The target is holo-ACP synthase from Paenibacillus.

Target sequence: MIGVGTDIVNFSHLRAITLVQEDPFIQKTYTPNEIAQAISRPEPFYYYVTRFAGKEAVFKSLAISGEGVSLKEIEILNDAEGRPNVILHGEIAKRVLQSSCAQVKISLSYDTDYAVAFAIAADGRSI

Starting minibinder sequence: MTRADRLEEQLRRIEARLERNPRDPEAIADLERIDAELQARLDDPNFVDTEGDVRSRVTILKGYALRLLKMVREAEEAARAAQ

Backbone model:
């Protein structure tokens, strides 16, 4: 195990973000694939905020420098069973290849006023 | 009041000024200063979450600053097109 990360996002702090495709925060933070999944759902808000919390949790779990990286480089997409999976890109992927990290596991949840995420960065050692 | 709460309040006041005059030079200067401060925080390799000062909150405030900067850029473009 390389690290753990967590993040809690209070929805009240998102009043200034419109959480629509045209918003600079959305364009800077999410990949086209993530946006496509979000807008296909009845309530894109919950998809965006849980992934935002997830991206922050993943970043903290990696124990790498954040200089010059973007949360867009941490892609979180649902698989066919609806489970979130993490795909690393860009500078973050390069820095992770220089570590012993082989995979990242994530769990996302939300309630009325909060989203929460947990992430575990693990090396590839099996037993 | 946390640092993040103070920055959010400053951004709200800047937004109100920009809604009245999107070319307000003092509001734009204040916005650019806060945007740079937020970016410097996100770039800081020693950033550690503490009570009331968490990275995700700073990221959200940066998003707010970016939205206001977009408003400013659009107003400048509109003014040039009208010349």
């Amino acid at each position: 195990m390389i690290g753990v990360g967590t993040d809690i996002v209070n929805f009240s702090h998102l009043r200034a973000i419109t959480l629509v495709q045209e918003d600079p925060f959305i364009q800077k933070t999410y990949t086209p694939n993530e946006i496509a999944q979000a807008i296909s759902r009845p309530e894109p808000f919950y998809y965006y905020v849980t992934r935002f919390a997830g991206k922050e949790a993943v970043f903290k779990s990696l124990a790498i420098s954040g200089e010059g990286v973007s949360l867009k480089e941490i892609e979180i997409l649902n698989d066919a069973e609806g489970r979130p999976n993490v795909i690393l890109h860009g500078e973050i992927a390069k820095r992770v290849l220089q570590s012993s990290c082989a995979q990242v596991k994530i769990s996302l949840s939300y309630d009325t006023d909060y989203a929460v995420a947990f992430a575990i960065a693990a090396d590839g050692r099996s037993i | 009041m946390t640092r993040a709460d103070r920055l959010e309040e400053q951004l709200r006041r800047i937004e109100a000024r920009l809604e009245r005059n999107p070319r307000d030079p003092e509001a734009i200067a204040d916005l650019e200063r806060i945007d740079a401060e937020l970016q410097a925080r996100l770039d800081d390799p020693n950033f550690v979450d503490t009570e009331g000062d968490v990275r995700s909150r700073v990221t959200i405030l940066k998003g707010y600053a970016l939205r206001l900067l977009k408003m400013v850029r659009e107003a400048e473009e509109a003014a040039r097109a009208a010349q």

All structures and outcomes described here are computed predictions, plausible but untested by experiment.

The interaction made by the R12->Y + D43->N + V54->E mutant is predicted to keep about the strength of the starting design, which is the first baseline. In binder helix 1, Y12 removes a positive charge from beside target R15. Binder N43, in helix 2, settles against target E67, while binder E54, in a loop, finds no steady partner. The mutations are not kept.

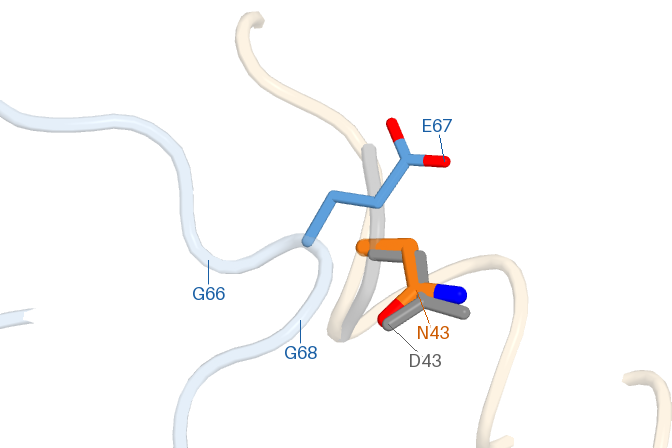
D43->N near target G66, E67 and G68, with the old side chain gray, the new one orange and target residues blue. These views use one predicted model apiece and draw its polar contacts as dashes; the text counts only contacts that most of the models share.

D43->N alone, compared with the baseline, produces roughly equivalent predicted binding. Acid and amide both merely graze the target loop around E67, so removing this charge seems to offer little by itself. The baseline stands.

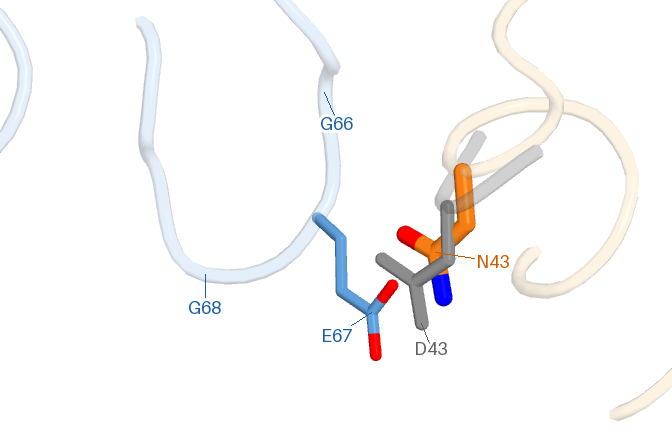
D43->N beside target G66, E67 and G68.

Next to the baseline, the G63->F mutant is predicted to bind better. Glycine in binder helix 3 only brushes target I17 and F25, whereas the phenyl ring lies against target P24, F25 and K28, probably covering nonpolar surface that glycine leaves bare. Elsewhere, binder D43 and P45 engage target G66 and I64 respectively, while binder R67 and K70 lose contacts. This mutant becomes the baseline.

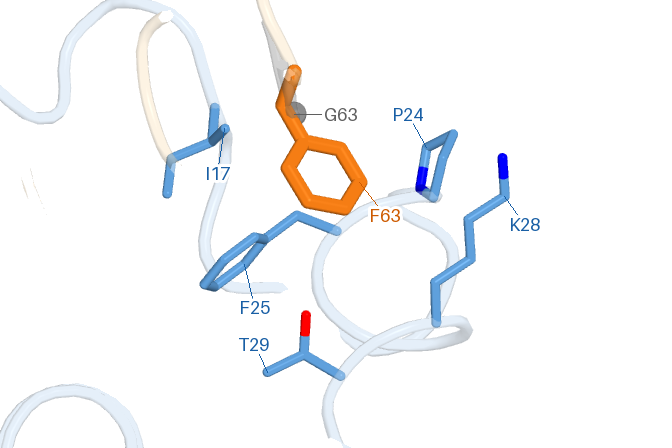
G63->F among target I17, P24, F25 and K28.

By the model's reckoning, R55->H gives a far weaker binder than the baseline. The arginine in helix 3 forms a salt bridge with target E56, makes a backbone hydrogen bond to target D7 and rests on target F59 and K60. Histidine hydrogen-bonds to target E56 but loses the salt bridge and the contacts with target D7 and K60, probably because it is shorter and mostly uncharged. The binder keeps R55.

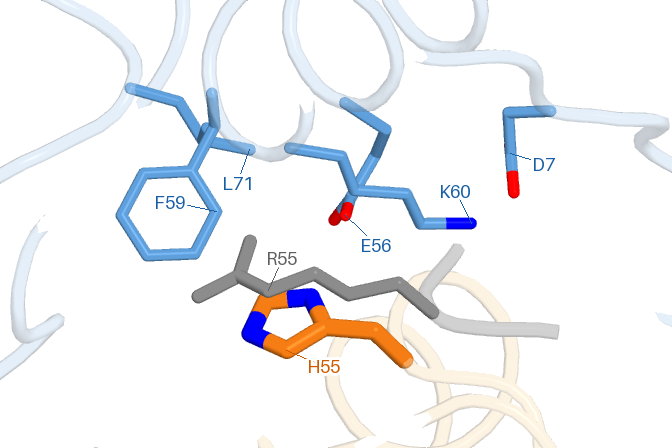
R55->H with target D7, E56, F59 and K60.

For R57->M + I60->M + F63->L, predicted affinity falls far below the baseline, which is retained. The original helix 3 residues cover a broad area: R57 meets target H13, I60 meets target H13, L14 and F52, and F63 meets target P24, F25 and K28. The mutant cannot be placed reliably on the target, and no single mutation can be blamed.

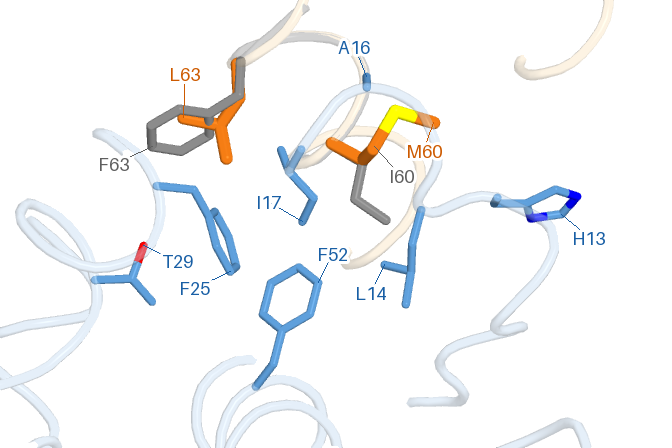
F63->L and I60->M laid onto the baseline's pose, near target L14, I17, F25 and F52.

The modelled interaction of the R55->Y + R57->P + I60->W mutant loses much of the baseline's strength. No dependable binding arrangement emerges, so only general chemistry offers reasons. Tyrosine cannot form a salt bridge with target E56, proline may distort helix 3, and tryptophan may be too bulky beside target L14 and F52. All three are discarded.

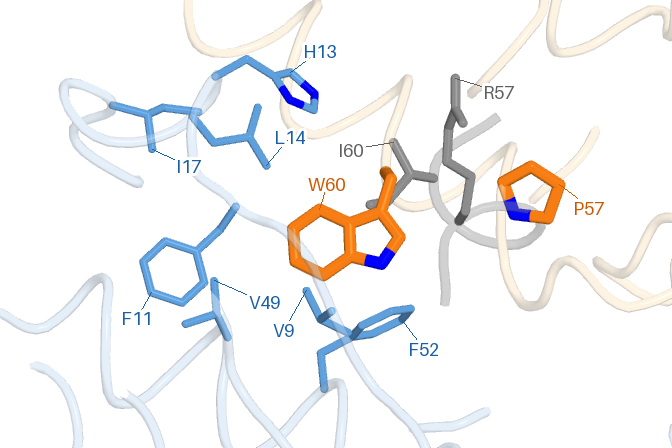
I60->W and R57->P near target H13, L14, I17 and F52.

Compared with the baseline, R12->Y + D43->N + R57->Y + L66->D produces tighter predicted binding. Binder L66 has no steady contact, but D66 forms a salt bridge with target K28, while binder F63 leaves that lysine and gains target I17. Y12 hydrogen-bonds to target R15, and N43 to the backbone of target E67. Y57 stays against target H13 without the arginine's hydrogen bond. The new salt bridge is an attractive explanation, but no mutant isolates it. All four mutations enter the baseline.

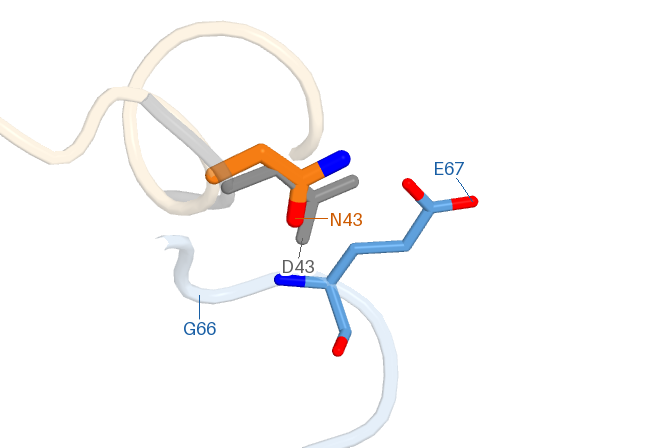
D43->N beside target G66 and E67.

Next to this baseline, the E8->R + Y12->F + T59->L mutant is expected to bind far worse. Target R15 loses both its salt bridge with binder E8 and its hydrogen bond with binder Y12. In helix 3, leucine touches target F52 and L71 but lacks the hydroxyl with which T59 bonds to target E56. The added nonpolar contact apparently cannot repay these polar losses, and the baseline stays.

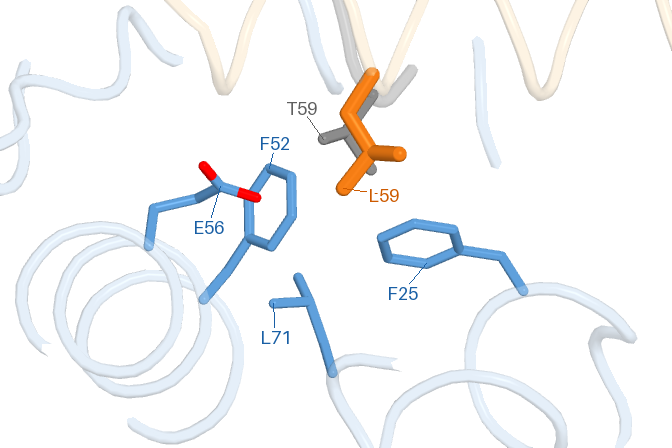
T59->L among target F25, F52, E56 and L71.

The model rates the N43->D + V54->Y + R55->Y mutant a far weaker binder than the baseline. Binder position 43 lets go of target G66 and E67. Y54 keeps valine's contact with target I8 and also reaches target N10 and H13, but Y55 gives up target F59 and the salt bridge with target E56. Losing arginine is a likely contributor, given R55->H alone. None is kept.

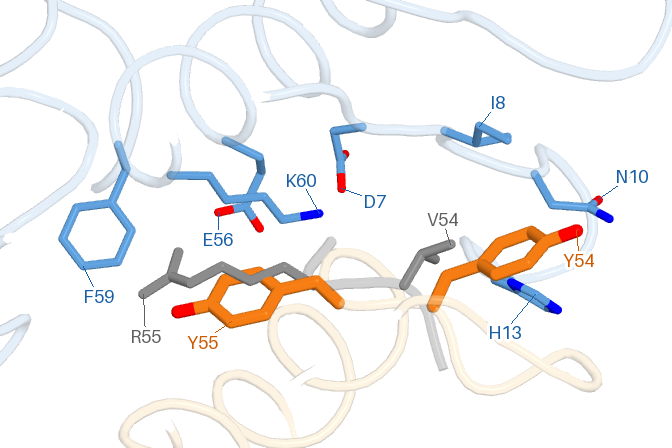
R55->Y and V54->Y with target I8, N10, H13, E56 and K60.

With R13->E + F47->Y + V54->E, predicted affinity rises above the baseline. Binder position 13 has no steady contact before or after, and Y47 only skims target K60. The visible change is in the loop at position 54: valine simply rests on target I8, whereas glutamate adds a hydrogen bond to that residue's backbone and a salt bridge with target K60, despite the nearby negative charge of target D7. V54->E makes no such contacts in the first mutant, so its contribution may depend on the surrounding sequence. All three mutations join the baseline.

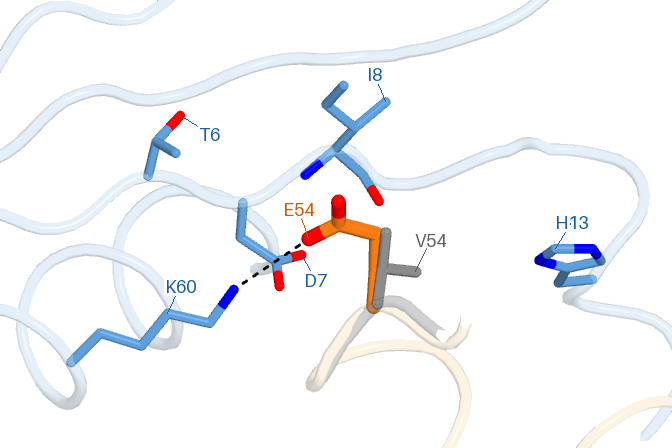
V54->E with target D7, I8 and K60.

The interaction made by the G52->S + E54->D + R55->Q + Y64->I mutant is predicted to be far weaker than the baseline's. The shorter D54 loses the bonds to target K60 and the target I8 backbone, and neutral Q55 loses the salt bridge with target E56. Binder position 52 still has no steady partner, and I64 touches target A16 as tyrosine does. The two broken salt bridges are plausible causes, and the mutant is dropped.

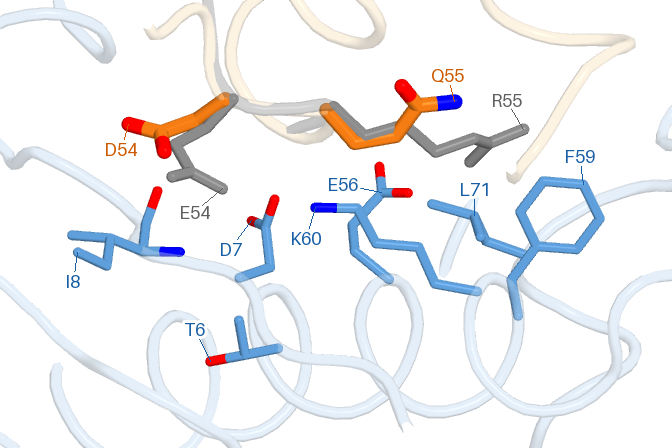
R55->Q and E54->D near target D7, I8, E56 and K60.

D5->N + R55->K + Y64->H + R67->M produces much looser computed binding than the baseline and is set aside. In the baseline, binder D5 grazes target H13, Y64 leans on target A16, and R67 hydrogen-bonds to that alanine's backbone. Lysine preserves the charge of R55 but not its broad, flat hydrogen-bonding group. With four mutations and no trustworthy placement on the target, the cause remains open.

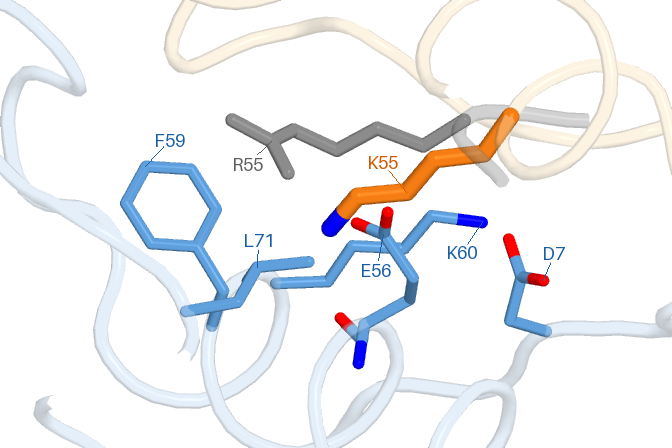
R55->K laid onto the baseline's pose, near target D7, E56, F59 and K60.

Beside the baseline, the E8->G + L42->V + E54->F mutant is predicted to bind far worse. Glycine gives up the salt bridge with target R15 and may loosen helix 1, while binder position 42 remains marginal. F54 lies against target I8 and H13 but cannot reproduce glutamate's polar bonds. Binder D49 takes over the pairing with target K60, apparently without making up the loss. The baseline is unchanged.

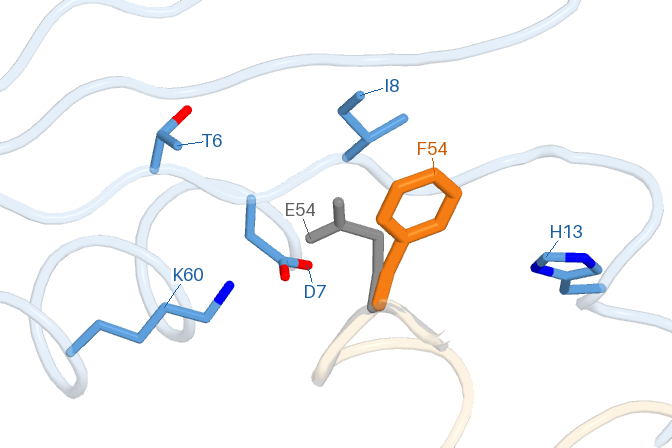
E54->F with target D7, I8, H13 and K60.

By the model's reckoning, T59->R makes a weaker binder than the baseline. Arginine turns the hydrogen bond with target E56 into a salt bridge, keeps target F52 and reaches target L71. Its neighbours fare less well: binder S56 loses contact with target E56, and binder I60 with target I17 and F25. The larger side chain probably disturbs the seating of helix 3, so even a new salt bridge can come at a net cost. T59 stays.

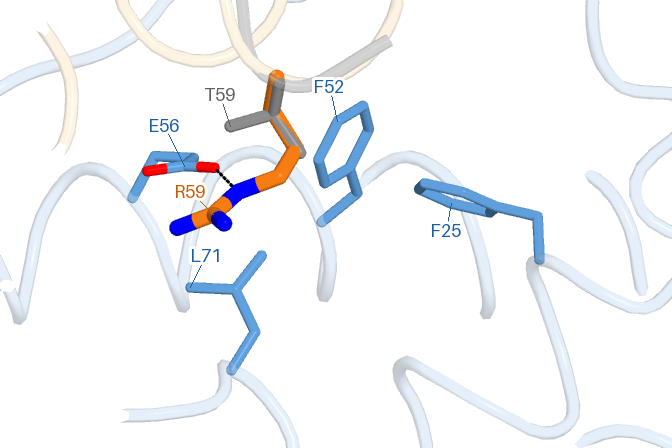
T59->R among target F25, F52, E56 and L71.

For Y12->K, predicted affinity stays about level with the baseline. The tyrosine now only grazes target R15, and lysine puts a like charge near it without an evident penalty. This suggests a tolerant position at the edge of the interface. The binder retains Y12.

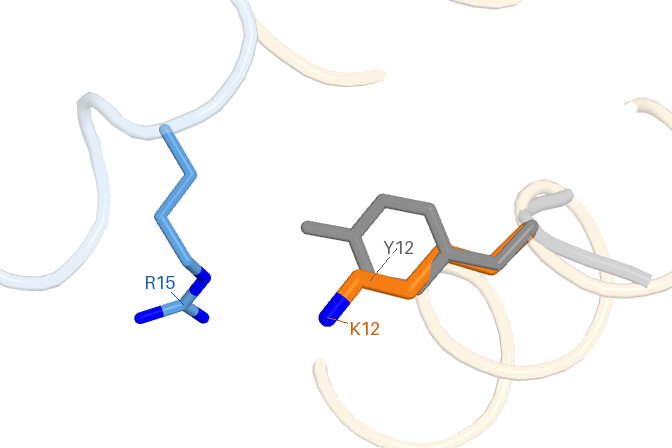
Y12->K beside target R15.

The modelled interaction of the Y12->L + L42->Q + I60->T mutant loses strength against the baseline. Binder positions 12 and 42 have little contact either way. I60, however, sits among target L14, I17, F25 and F52, and the smaller, polar threonine keeps only the last of these. Its new hydrogen bond to the backbone of target H13 seems a poor exchange for that hydrophobic packing. The mutations are not kept.

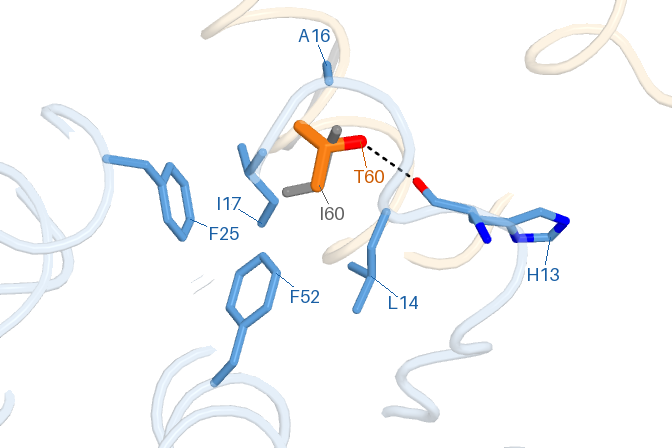
I60->T among target H13, L14, I17, F25 and F52.

Compared with the baseline, E8->D + Y57->F + F63->L produces looser predicted binding. Binder D8 loses the salt bridge with target R15, while F57 still rests on target H13. L63 holds target F25 but not target I17 or P24, and binder Y64 and R67 both lose target A16. Shorter reach at binder positions 8 and 63 may explain the decline, and the baseline stands.

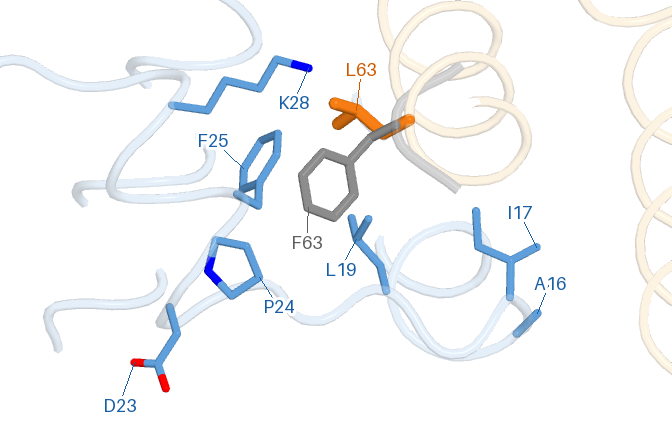
F63->L near target I17, P24 and F25.

The best design overall carries R12->Y + R13->E + D43->N + F47->Y + V54->E + R57->Y + G63->F + L66->D and is predicted to bind far better than the starting design.

Final sequence: MTRADRLEEQLYEIEARLERNPRDPEAIADLERIDAELQARLNDPNYVDTEGDERSYVTILKFYADRLLKMVREAEEAARAAQ

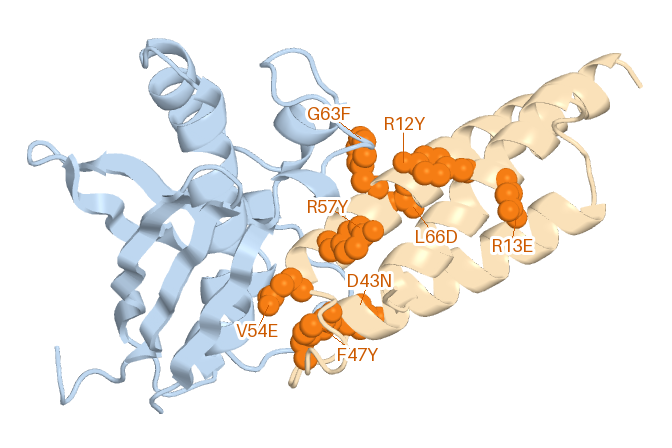
The final complex, with the target pale blue, the binder pale orange and side chains that differ from the start as orange spheres.

The predictions favor a binder whose helix 3 serves both a hydrophobic patch and a charged one. The patch formed by target L14, I17, P24, F25 and F52 suits isoleucine at binder position 60 and phenylalanine at 63. The patch formed by target D7, E56 and K60 suits glutamate at binder loop position 54, arginine at 55 and small hydroxyl side chains at 56 and 59. Single mutations support R55, T59 and F63 most directly, while the other preferences rest on contacts and combined mutations.

Around this core, the favored design pairs binder E8 and D66 with target R15 and K28, sets binder N43 and P45 against the target loop from I64 to E67, and covers target H13 and A16 with binder Y57, Y64 and R67. Binder position 12 appears tolerant. The predictions argue against replacing R55 or enlarging T59 and, less certainly, against shrinking the hydrophobic side chains at binder positions 60 and 63 or shortening or removing the acids at 8 and 54.